# Designing a minibinder for a molybdenum cofactor carrier

The target is a molybdenum cofactor carrier from a Bacteroidota bacterium, possibly a single domain of the protein.

Target sequence: MTLKKIISGGQSGVDRAALDVALKYNISCGGWCPKGRRAEDGPIEERYPLQEAEDEKYETRTRLNVLSSDATLILFQTVPDKGTILTKELTKACAKPLLEVDLKESWKYTLQKTMGWLENHQVKTLNIAGPRESNSPGVYSTAFRFLERLVTFDIN

Starting binder, 64 residues: NNEEEIERLRRELRRLRREYRRLQEAKARVPKGSPEYRELKRQIFRVMREFVEVKEREERRLAQ

The two are predicted to dock like this:
């Protein structure tokens, strides 16, 4: 696994956890956000190095993030929300590798599966997606911990 | 004691990370699909499994 960059849409929840983990461990990060840096908790802070898509629609930036990455990792802890389902459908339509991880499953099993998947697909730029915080309360913290385990395997 | 065991586990995690990087560097120097490439990939997966096992033990100790 030689992950070089993490991208997301910058939304609360899983998207934000991905960016925060990348910043904490000095991993290159970025991605596309809606025009106006739109998110449910207000405009996305400038410290997140996101590019604005052409319009304010979440679908537009989601498509760009799928297309701009080697693969998409979806993290969820209950039932996927509408935005997460959209990401799944867009990834399949683009014929890009997709892995879905239920954060309620044993992290030992899901971490090993994720590490192997990243290796098998030689993923360098990873798109990370999942529900927004309001639709899955606590998902930011759970995603943050999982992603922290994942990225610290390859640090030093 | 618990602190000593946590530090031992952390040393093992660091060793596994070094071995992982060494294997990745070696794999980058051999032809994809070669017997050497396949063997290095097998060793990488073994290191991944070991890392996850050691990481779980470290986290259990930290939770105590």
């Amino acid at each position: 696994m030689t992950l070089k960059k993490i991208i997301s849409g910058g939304q609360s929840g899983v998207d934000r956890a991905a960016l925060d983990v990348a910043l904490k461990y000095n991993i290159s990060c970025g991605g596309w956000c809606p025009k106006g840096r739109r998110a449910e908790d207000g405009p996305i802070e400038e410290r997140y190095p996101l590019q604005e898509a052409e319009d304010e629609k979440y679908e537009t930036r989601t498509r760009l993030n799928v297309l701009s990455s080697d693969a998409t990792l979806i993290l969820f802890q209950t039932v996927p929300d509408k935005g997460t389902i959209l990401t799944k459908e867009l990834t399949k339509a683009c014929a890009k590798p997709l892995l879905e991880v239920d954060l309620k499953e044993s992290w030992k099993y899901t971490l090993q599966k994720t590490m192997g998947w990243l290796e098998n697909h030689q993923v360098k730029t990873l798109n990370i997606a999942g529900p927004r915080e309001s639709n899955s309360p606590g998902v930011y913290s759970t995603a943050f911990r999982f992603l922290e385990r994942l990225v610290t395997f390859d640090i030093n | 004691n618990n602190e000593e065991e946590i530090e031992r586990l952390r040393r093992e995690l660091r060793r596994l990370r070094r071995e992982y990087r060494r294997l990745q560097e070696a794999k980058a120097r051999v032809p994809k699909g070669s017997p050497e490439y396949r063997e290095l990939k097998r060793q990488i997966f073994r290191v991944m499994r070991e890392f996850v096992e050691v990481k779980e033990r470290e986290e259990r100790r930290l939770a105590q």

The site comprises the target's helical stretches Trp107 to Asn120 and Arg145 to Asp154, plus nearby loop residues and the chain ends. The binder meets it with two helices.

All structures and binding effects here come from prediction, with none measured. Each trial modifies the baseline, the best binder so far.

## Trial 1

Problem: Does phenylalanine in place of Tyr20, with glutamine in place of Glu56, weaken or strengthen the predicted association?

Solution: It weakens it greatly. The binder's Tyr20 lay against target Met1 and Phe153, while its Glu56 formed a salt bridge with Lys108. The variant docks differently, with Phe20 against target Glu54 and Gln56 hydrogen-bonded to the Ser68 backbone. Either substitution could be responsible.

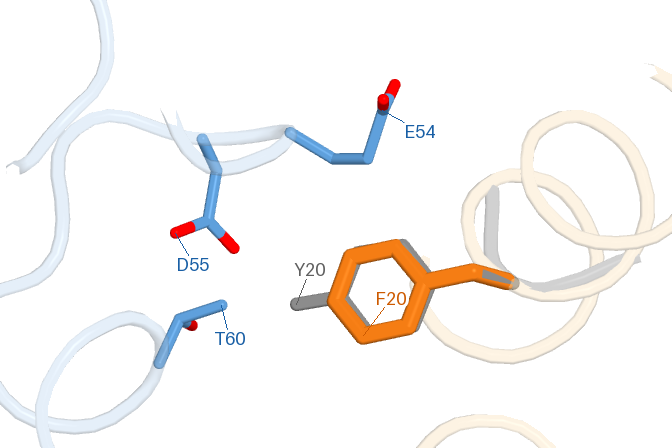
Phenylalanine (orange) in place of Tyr20 (gray), with the old binder overlaid on the new pose near target Glu54, Asp55 and Thr60 (blue). In every panel, a dashed line is a polar contact in that particular model; some don't hold up in repeat predictions, and the text doesn't count them.

## Trial 2

Problem: If we put leucine in place of Lys27 and aspartate in place of Arg49, do we lose predicted affinity?

Solution: Yes, it falls sharply, and the binder cannot be placed reliably. Its Lys27 paired with target Glu119, and its Arg49 rested against Gln112. Leucine cannot form a salt bridge and aspartate has little reach, so both may contribute.

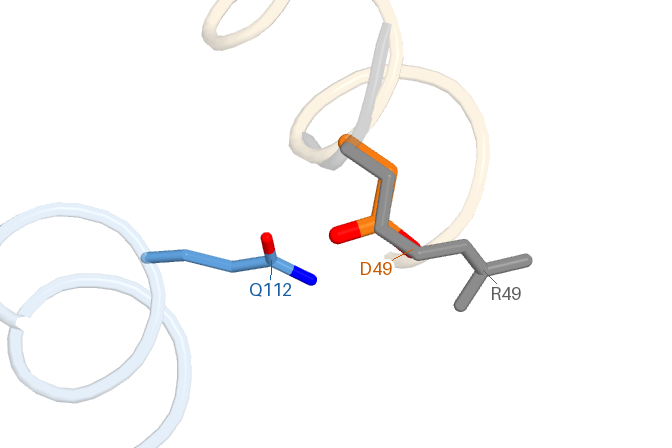
Aspartate in place of Arg49, overlaid on the earlier pose beside target Gln112.

## Trial 3

Problem: Is predicted binding lower or higher with aspartate in place of Glu53?

Solution: Much lower. The salt bridge to target Lys108 survives, but in the other helix the binder's Tyr20 leaves Met1 and its Gln24 loses a hydrogen bond to Glu119. Perhaps the shorter acid reaches its partner only by shifting the whole binder.

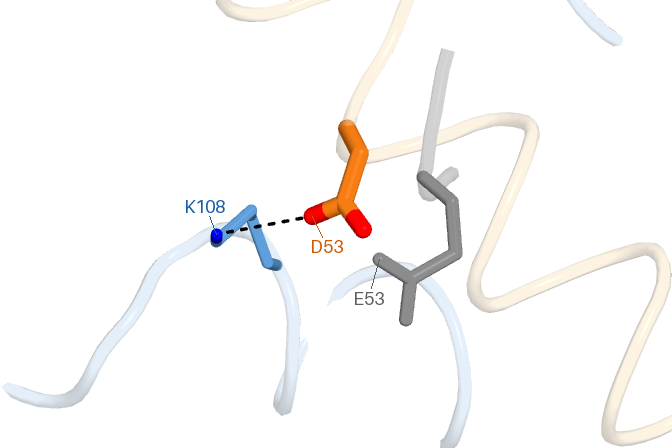
Aspartate in place of Glu53, with target Lys108.

## Trial 4

Problem: My colleague expects poorer binding with aspartate in place of both Met48 and Glu59. Do the predictions agree?

Solution: Yes, by a wide margin, and no dependable pose emerges. The binder's Met48 nestled among target Met115, Glu119 and Phe153, a probably costly spot to bury an acid. Its Glu59 paired with target Arg145 and Arg149, which aspartate may struggle to reach. The effects cannot be separated.

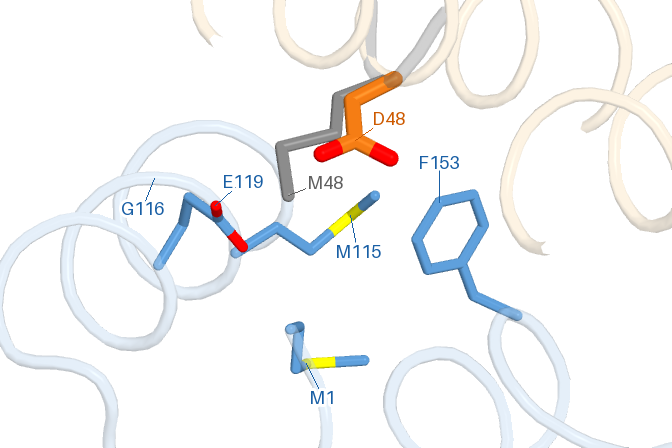
Aspartate in place of Met48, overlaid on the earlier pose among target Met1, Met115, Gly116, Glu119 and Phe153.

## Trial 5

Problem: What would you anticipate from phenylalanine in place of Ile44 and methionine in place of Glu59?

Solution: A steep predicted decline, with the binder's placement uncertain. Its Ile44 sat against target Glu119, where a ring may be too bulky. Methionine, meanwhile, offers no charge to target Arg145 and Arg149. Either could explain the loss.

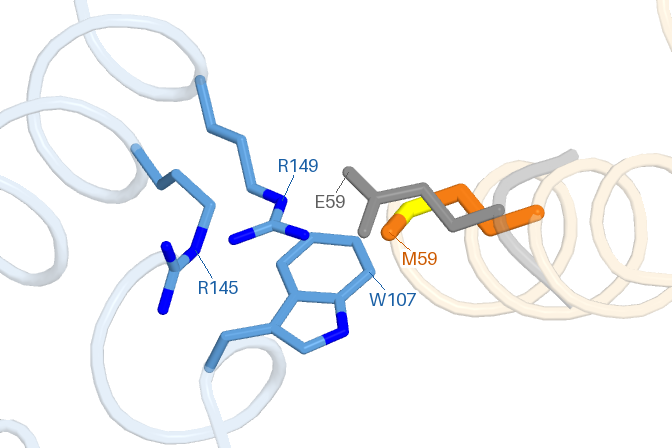
Methionine in place of Glu59, with target Trp107, Arg145 and Arg149.

## Trial 6

Problem: Does serine in place of Gln24 weaken or strengthen the modelled association?

Solution: It strengthens it, and this variant becomes the baseline. The binder's Gln24 hydrogen-bonded to target Glu119. Serine makes no lasting contact, but the binder's Tyr20 now bonds to that glutamate. A smaller side chain may give its neighbour room to settle.

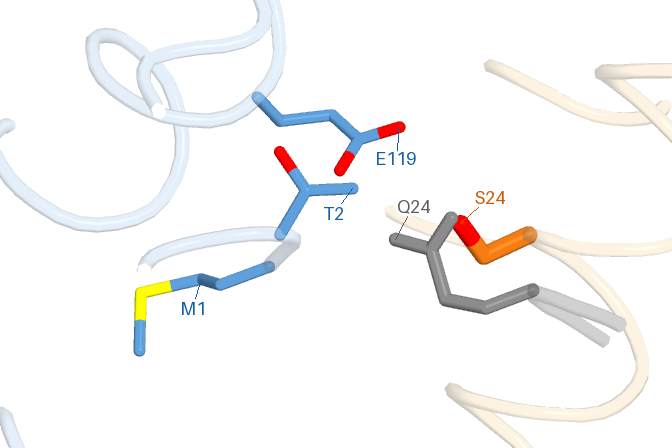
Serine in place of Gln24, near target Met1, Thr2 and Glu119.

## Trial 7

Problem: If we put phenylalanine in place of Arg17, do we lose predicted affinity?

Solution: Yes, a great deal. The arginine hydrogen-bonded to the target backbone at Thr152 and Ile155. The ring touches Phe153 and Asp154 but cannot donate such bonds. The binder's Lys41 and Ile44 also lose their target partners, suggesting that the arginine helps position both helices.

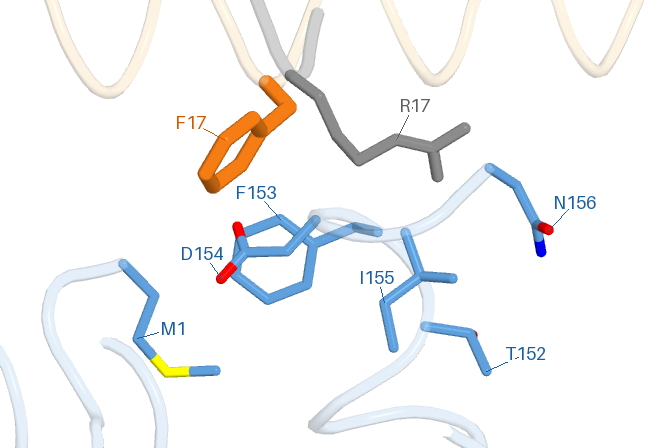
Phenylalanine in place of Arg17, with target Met1 and Thr152 through Asn156.

## Trial 8

Problem: Is computed binding lower or higher with arginine in place of Lys55?

Solution: Lower. Arginine keeps the lysine's contact with target Trp107 and adds a hydrogen bond to Thr152, so the contacts do not explain the decline. Possibly its bulky charged tip sits poorly near target Arg149.

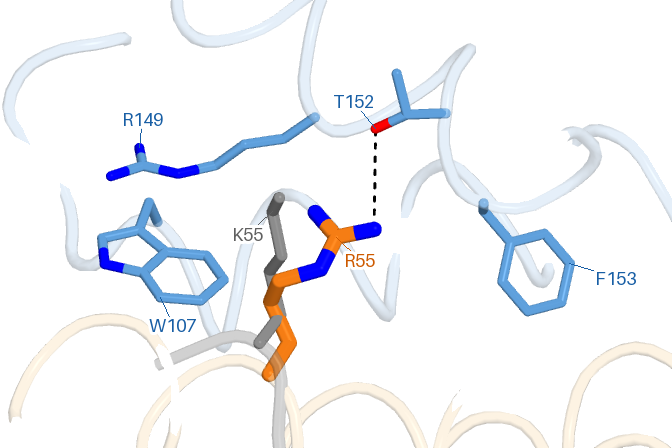
Arginine in place of Lys55, with target Trp107, Arg149, Thr152 and Phe153.

## Trial 9

Problem: Is my colleague right to expect weaker binding with phenylalanine in place of Lys41 and leucine in place of Glu59?

Solution: Yes, predicted binding is far weaker. Binder position 41 trades a hydrogen bond with target Asn120 for contact with Glu119. Leucine still touches target Trp107 and Arg149 but forfeits the salt bridges to Arg145 and Arg149. Nonpolar contact seems a poor exchange for these polar links, though neither change is tested alone.

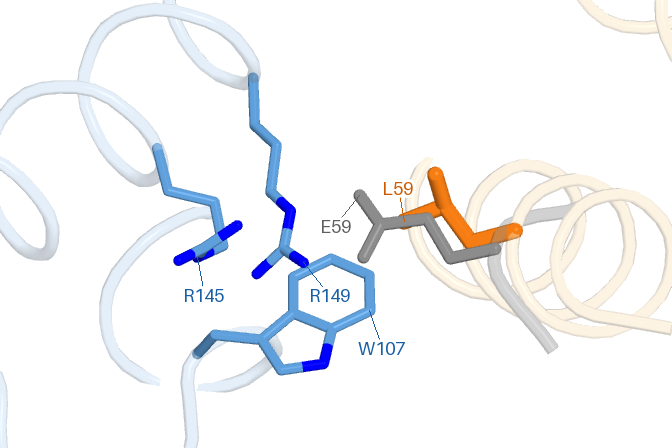
Leucine in place of Glu59, with target Trp107, Arg145 and Arg149.

## Trial 10

Problem: What outcome would you anticipate from arginine in place of Glu56?

Solution: A large predicted decline. The glutamate lay against target Trp107 and paired with Lys108, which arginine would repel. The binder adopts another pose, with Arg56 bonded to the target backbone at Leu67 and Ser68, close to the like-charged Lys96. Trial 1 also removed this acid and changed the pose, suggesting that it anchors the binder.

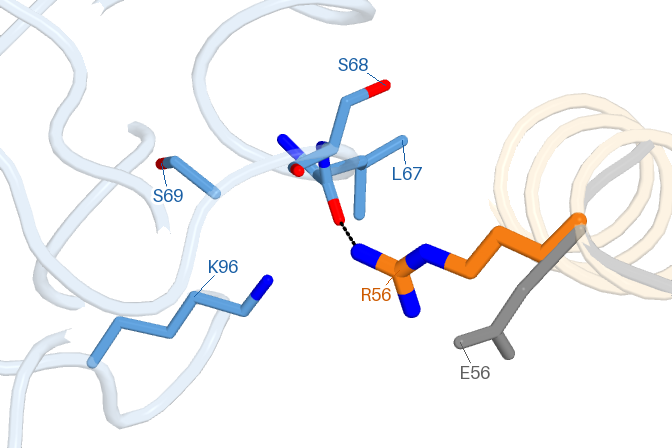
Arginine in place of Glu56, with the old binder overlaid on the new pose near target Leu67, Ser68, Ser69 and Lys96.

## Trial 11

Problem: Does alanine in place of Glu7, with leucine in place of Lys55, weaken or strengthen the predicted association?

Solution: It strengthens it, and both are carried forward. Binder position 7 stays clear of the target before and after. Leucine keeps the contact with target Trp107 and adds Arg149. Removing a positive charge beside that arginine would fit trial 8, although the alanine may also contribute.

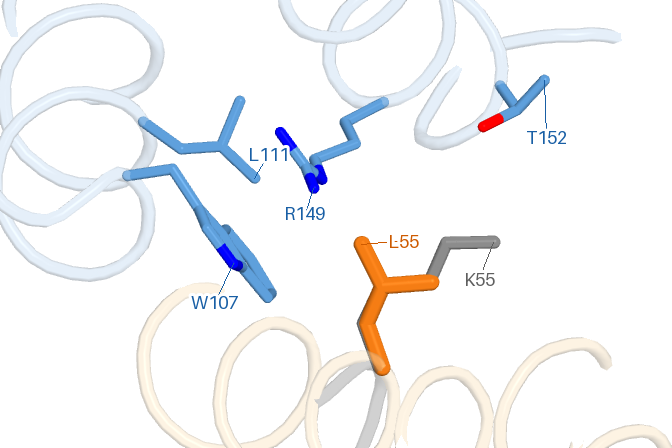
Leucine in place of Lys55, with target Trp107, Leu111, Arg149 and Thr152.

## Trial 12

Problem: If we put valine in place of Lys32, do we lose predicted affinity?

Solution: No, it stays about the same. This position lies in the binder's loop, and neither side chain engages the target consistently. The baseline keeps its lysine.

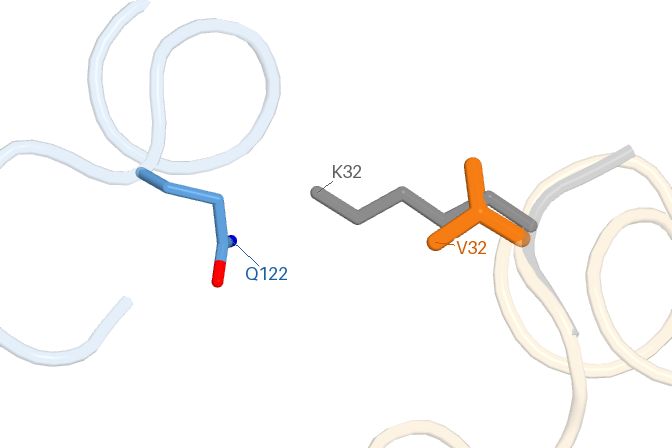
Valine in place of Lys32, with target Gln122.

## Trial 13

Problem: Is modelled binding lower or higher with lysine in place of Phe45 and tyrosine in place of Met48?

Solution: Far lower. The binder's Phe45 covered target Gly116 and Glu119, and lysine holds neither. Tyr48 keeps target Met115 but leaves Glu119 and Phe153, bonding to the backbone at Lys108 and Gln112. The binder's Lys41, Ile44 and Arg49 lose contacts too, so together the substitutions appear to unseat the second helix.

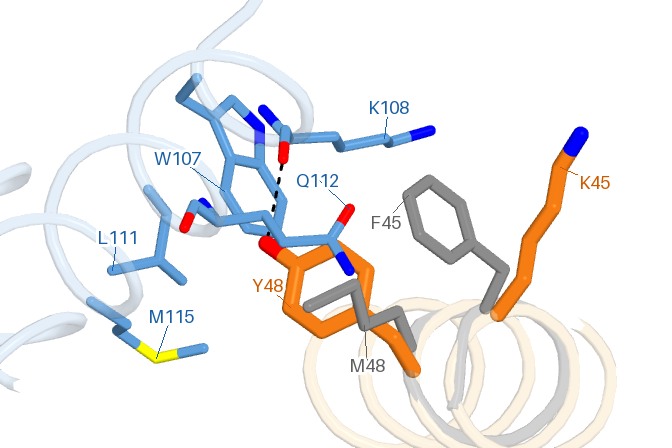
Tyrosine in place of Met48 and lysine in place of Phe45, with the old binder overlaid on the new pose near target Trp107, Lys108, Leu111, Gln112 and Met115.

## Trial 14

Problem: My colleague thinks glutamate in place of Arg17, with arginine in place of Lys27, will bind more poorly. What is your opinion?

Solution: The prediction sides with your colleague. The binder's Arg27 preserves the salt bridge to target Glu119. Its Glu17 still touches Phe153, but bonds to the backbone of Asn156 instead of Thr152. Given trial 7, losing Arg17 is the likelier cause, though this pair cannot prove it.

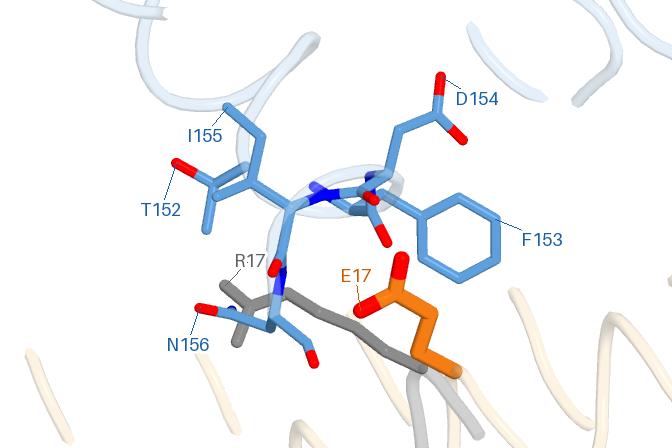
Glutamate in place of Arg17, with target Thr152 through Asn156.

## Trial 15

Problem: What would you anticipate from asparagine in place of Tyr20 and tyrosine in place of Phe51?

Solution: A predicted improvement, and both join the baseline. Asparagine gives up target Glu119 but keeps the hydrogen bond to the Met1 backbone, and both new residues still touch Phe153. The binder's Ser24 now bonds to Met1, its Val47 meets Phe153, and its Arg17 rests against Thr152. The pair seems to allow a closer fit.

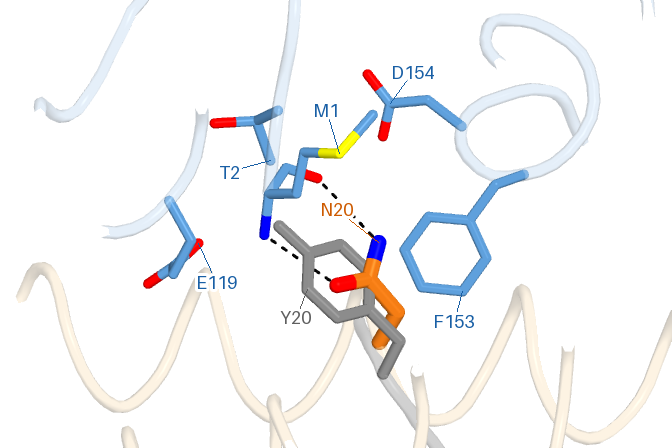
Asparagine in place of Tyr20, with target Met1, Thr2, Glu119, Phe153 and Asp154.

## Trial 16

Problem: Does arginine in place of Ile44 weaken or strengthen the computed association?

Solution: It weakens it markedly. Arginine turns the contact with target Glu119 into a salt bridge, but the binder's Asn20 and Arg21 lose their hydrogen bonds to Met1 and Asn156. The long side chain may push the first helix out of position.

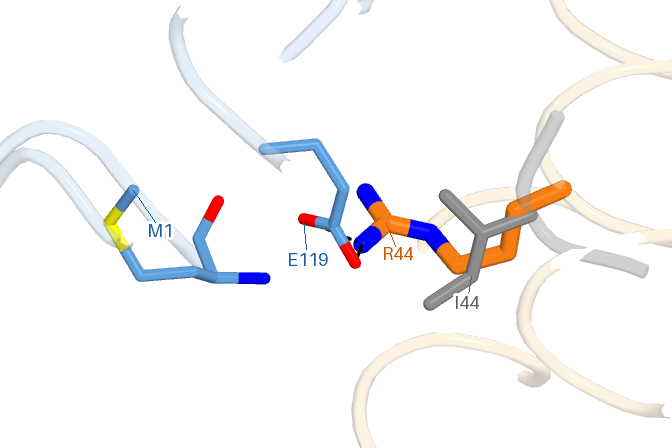
Arginine in place of Ile44, with target Met1 and Glu119.

## What the target wants

The best design comes from trial 15 and carries Ala7, Asn20, Ser24, Tyr51 and Leu55. It is predicted to bind far better than the starting binder, with a confidently modelled interface.

Final sequence: NNEEEIARLRRELRRLRRENRRLSEAKARVPKGSPEYRELKRQIFRVMREYVEVLEREERRLAQ

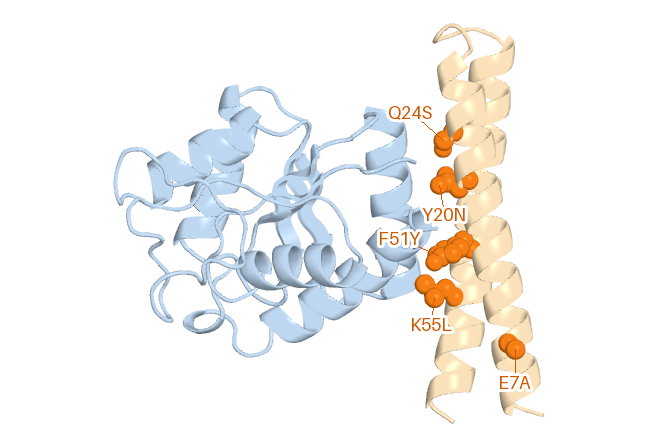
The final complex, with the target pale blue, the binder pale orange and side chains that differ from the start as orange spheres.

The predictions favor a largely nonpolar centre. The binder's Val47, Met48 and Tyr51 gather around target Phe153, Phe45 covers Gly116, and Val52 meets Leu111. A compact isoleucine suits binder position 44, and leucine appears to suit position 55 beside target Trp107.

Around this centre, they favor matched charges: binder glutamates at 53 and 56 for target Lys108, another at 59 for Arg145 and Arg149, and a positive residue at 27 for Glu119. Hydrogen bonds complete the rim, from binder Arg17 to the Thr152 backbone, Lys41 to Asn120, and small polar residues at 20 and 24 to Met1.

They disfavor shortening or removing those glutamates, replacing Arg17, adding bulk at 44 and putting arginine at 55. Variants that put charge at 45 or 48 also fare poorly, though each carries a second substitution. Even a new salt bridge can accompany weaker predicted binding, so judge each substitution by its effect on the whole interface.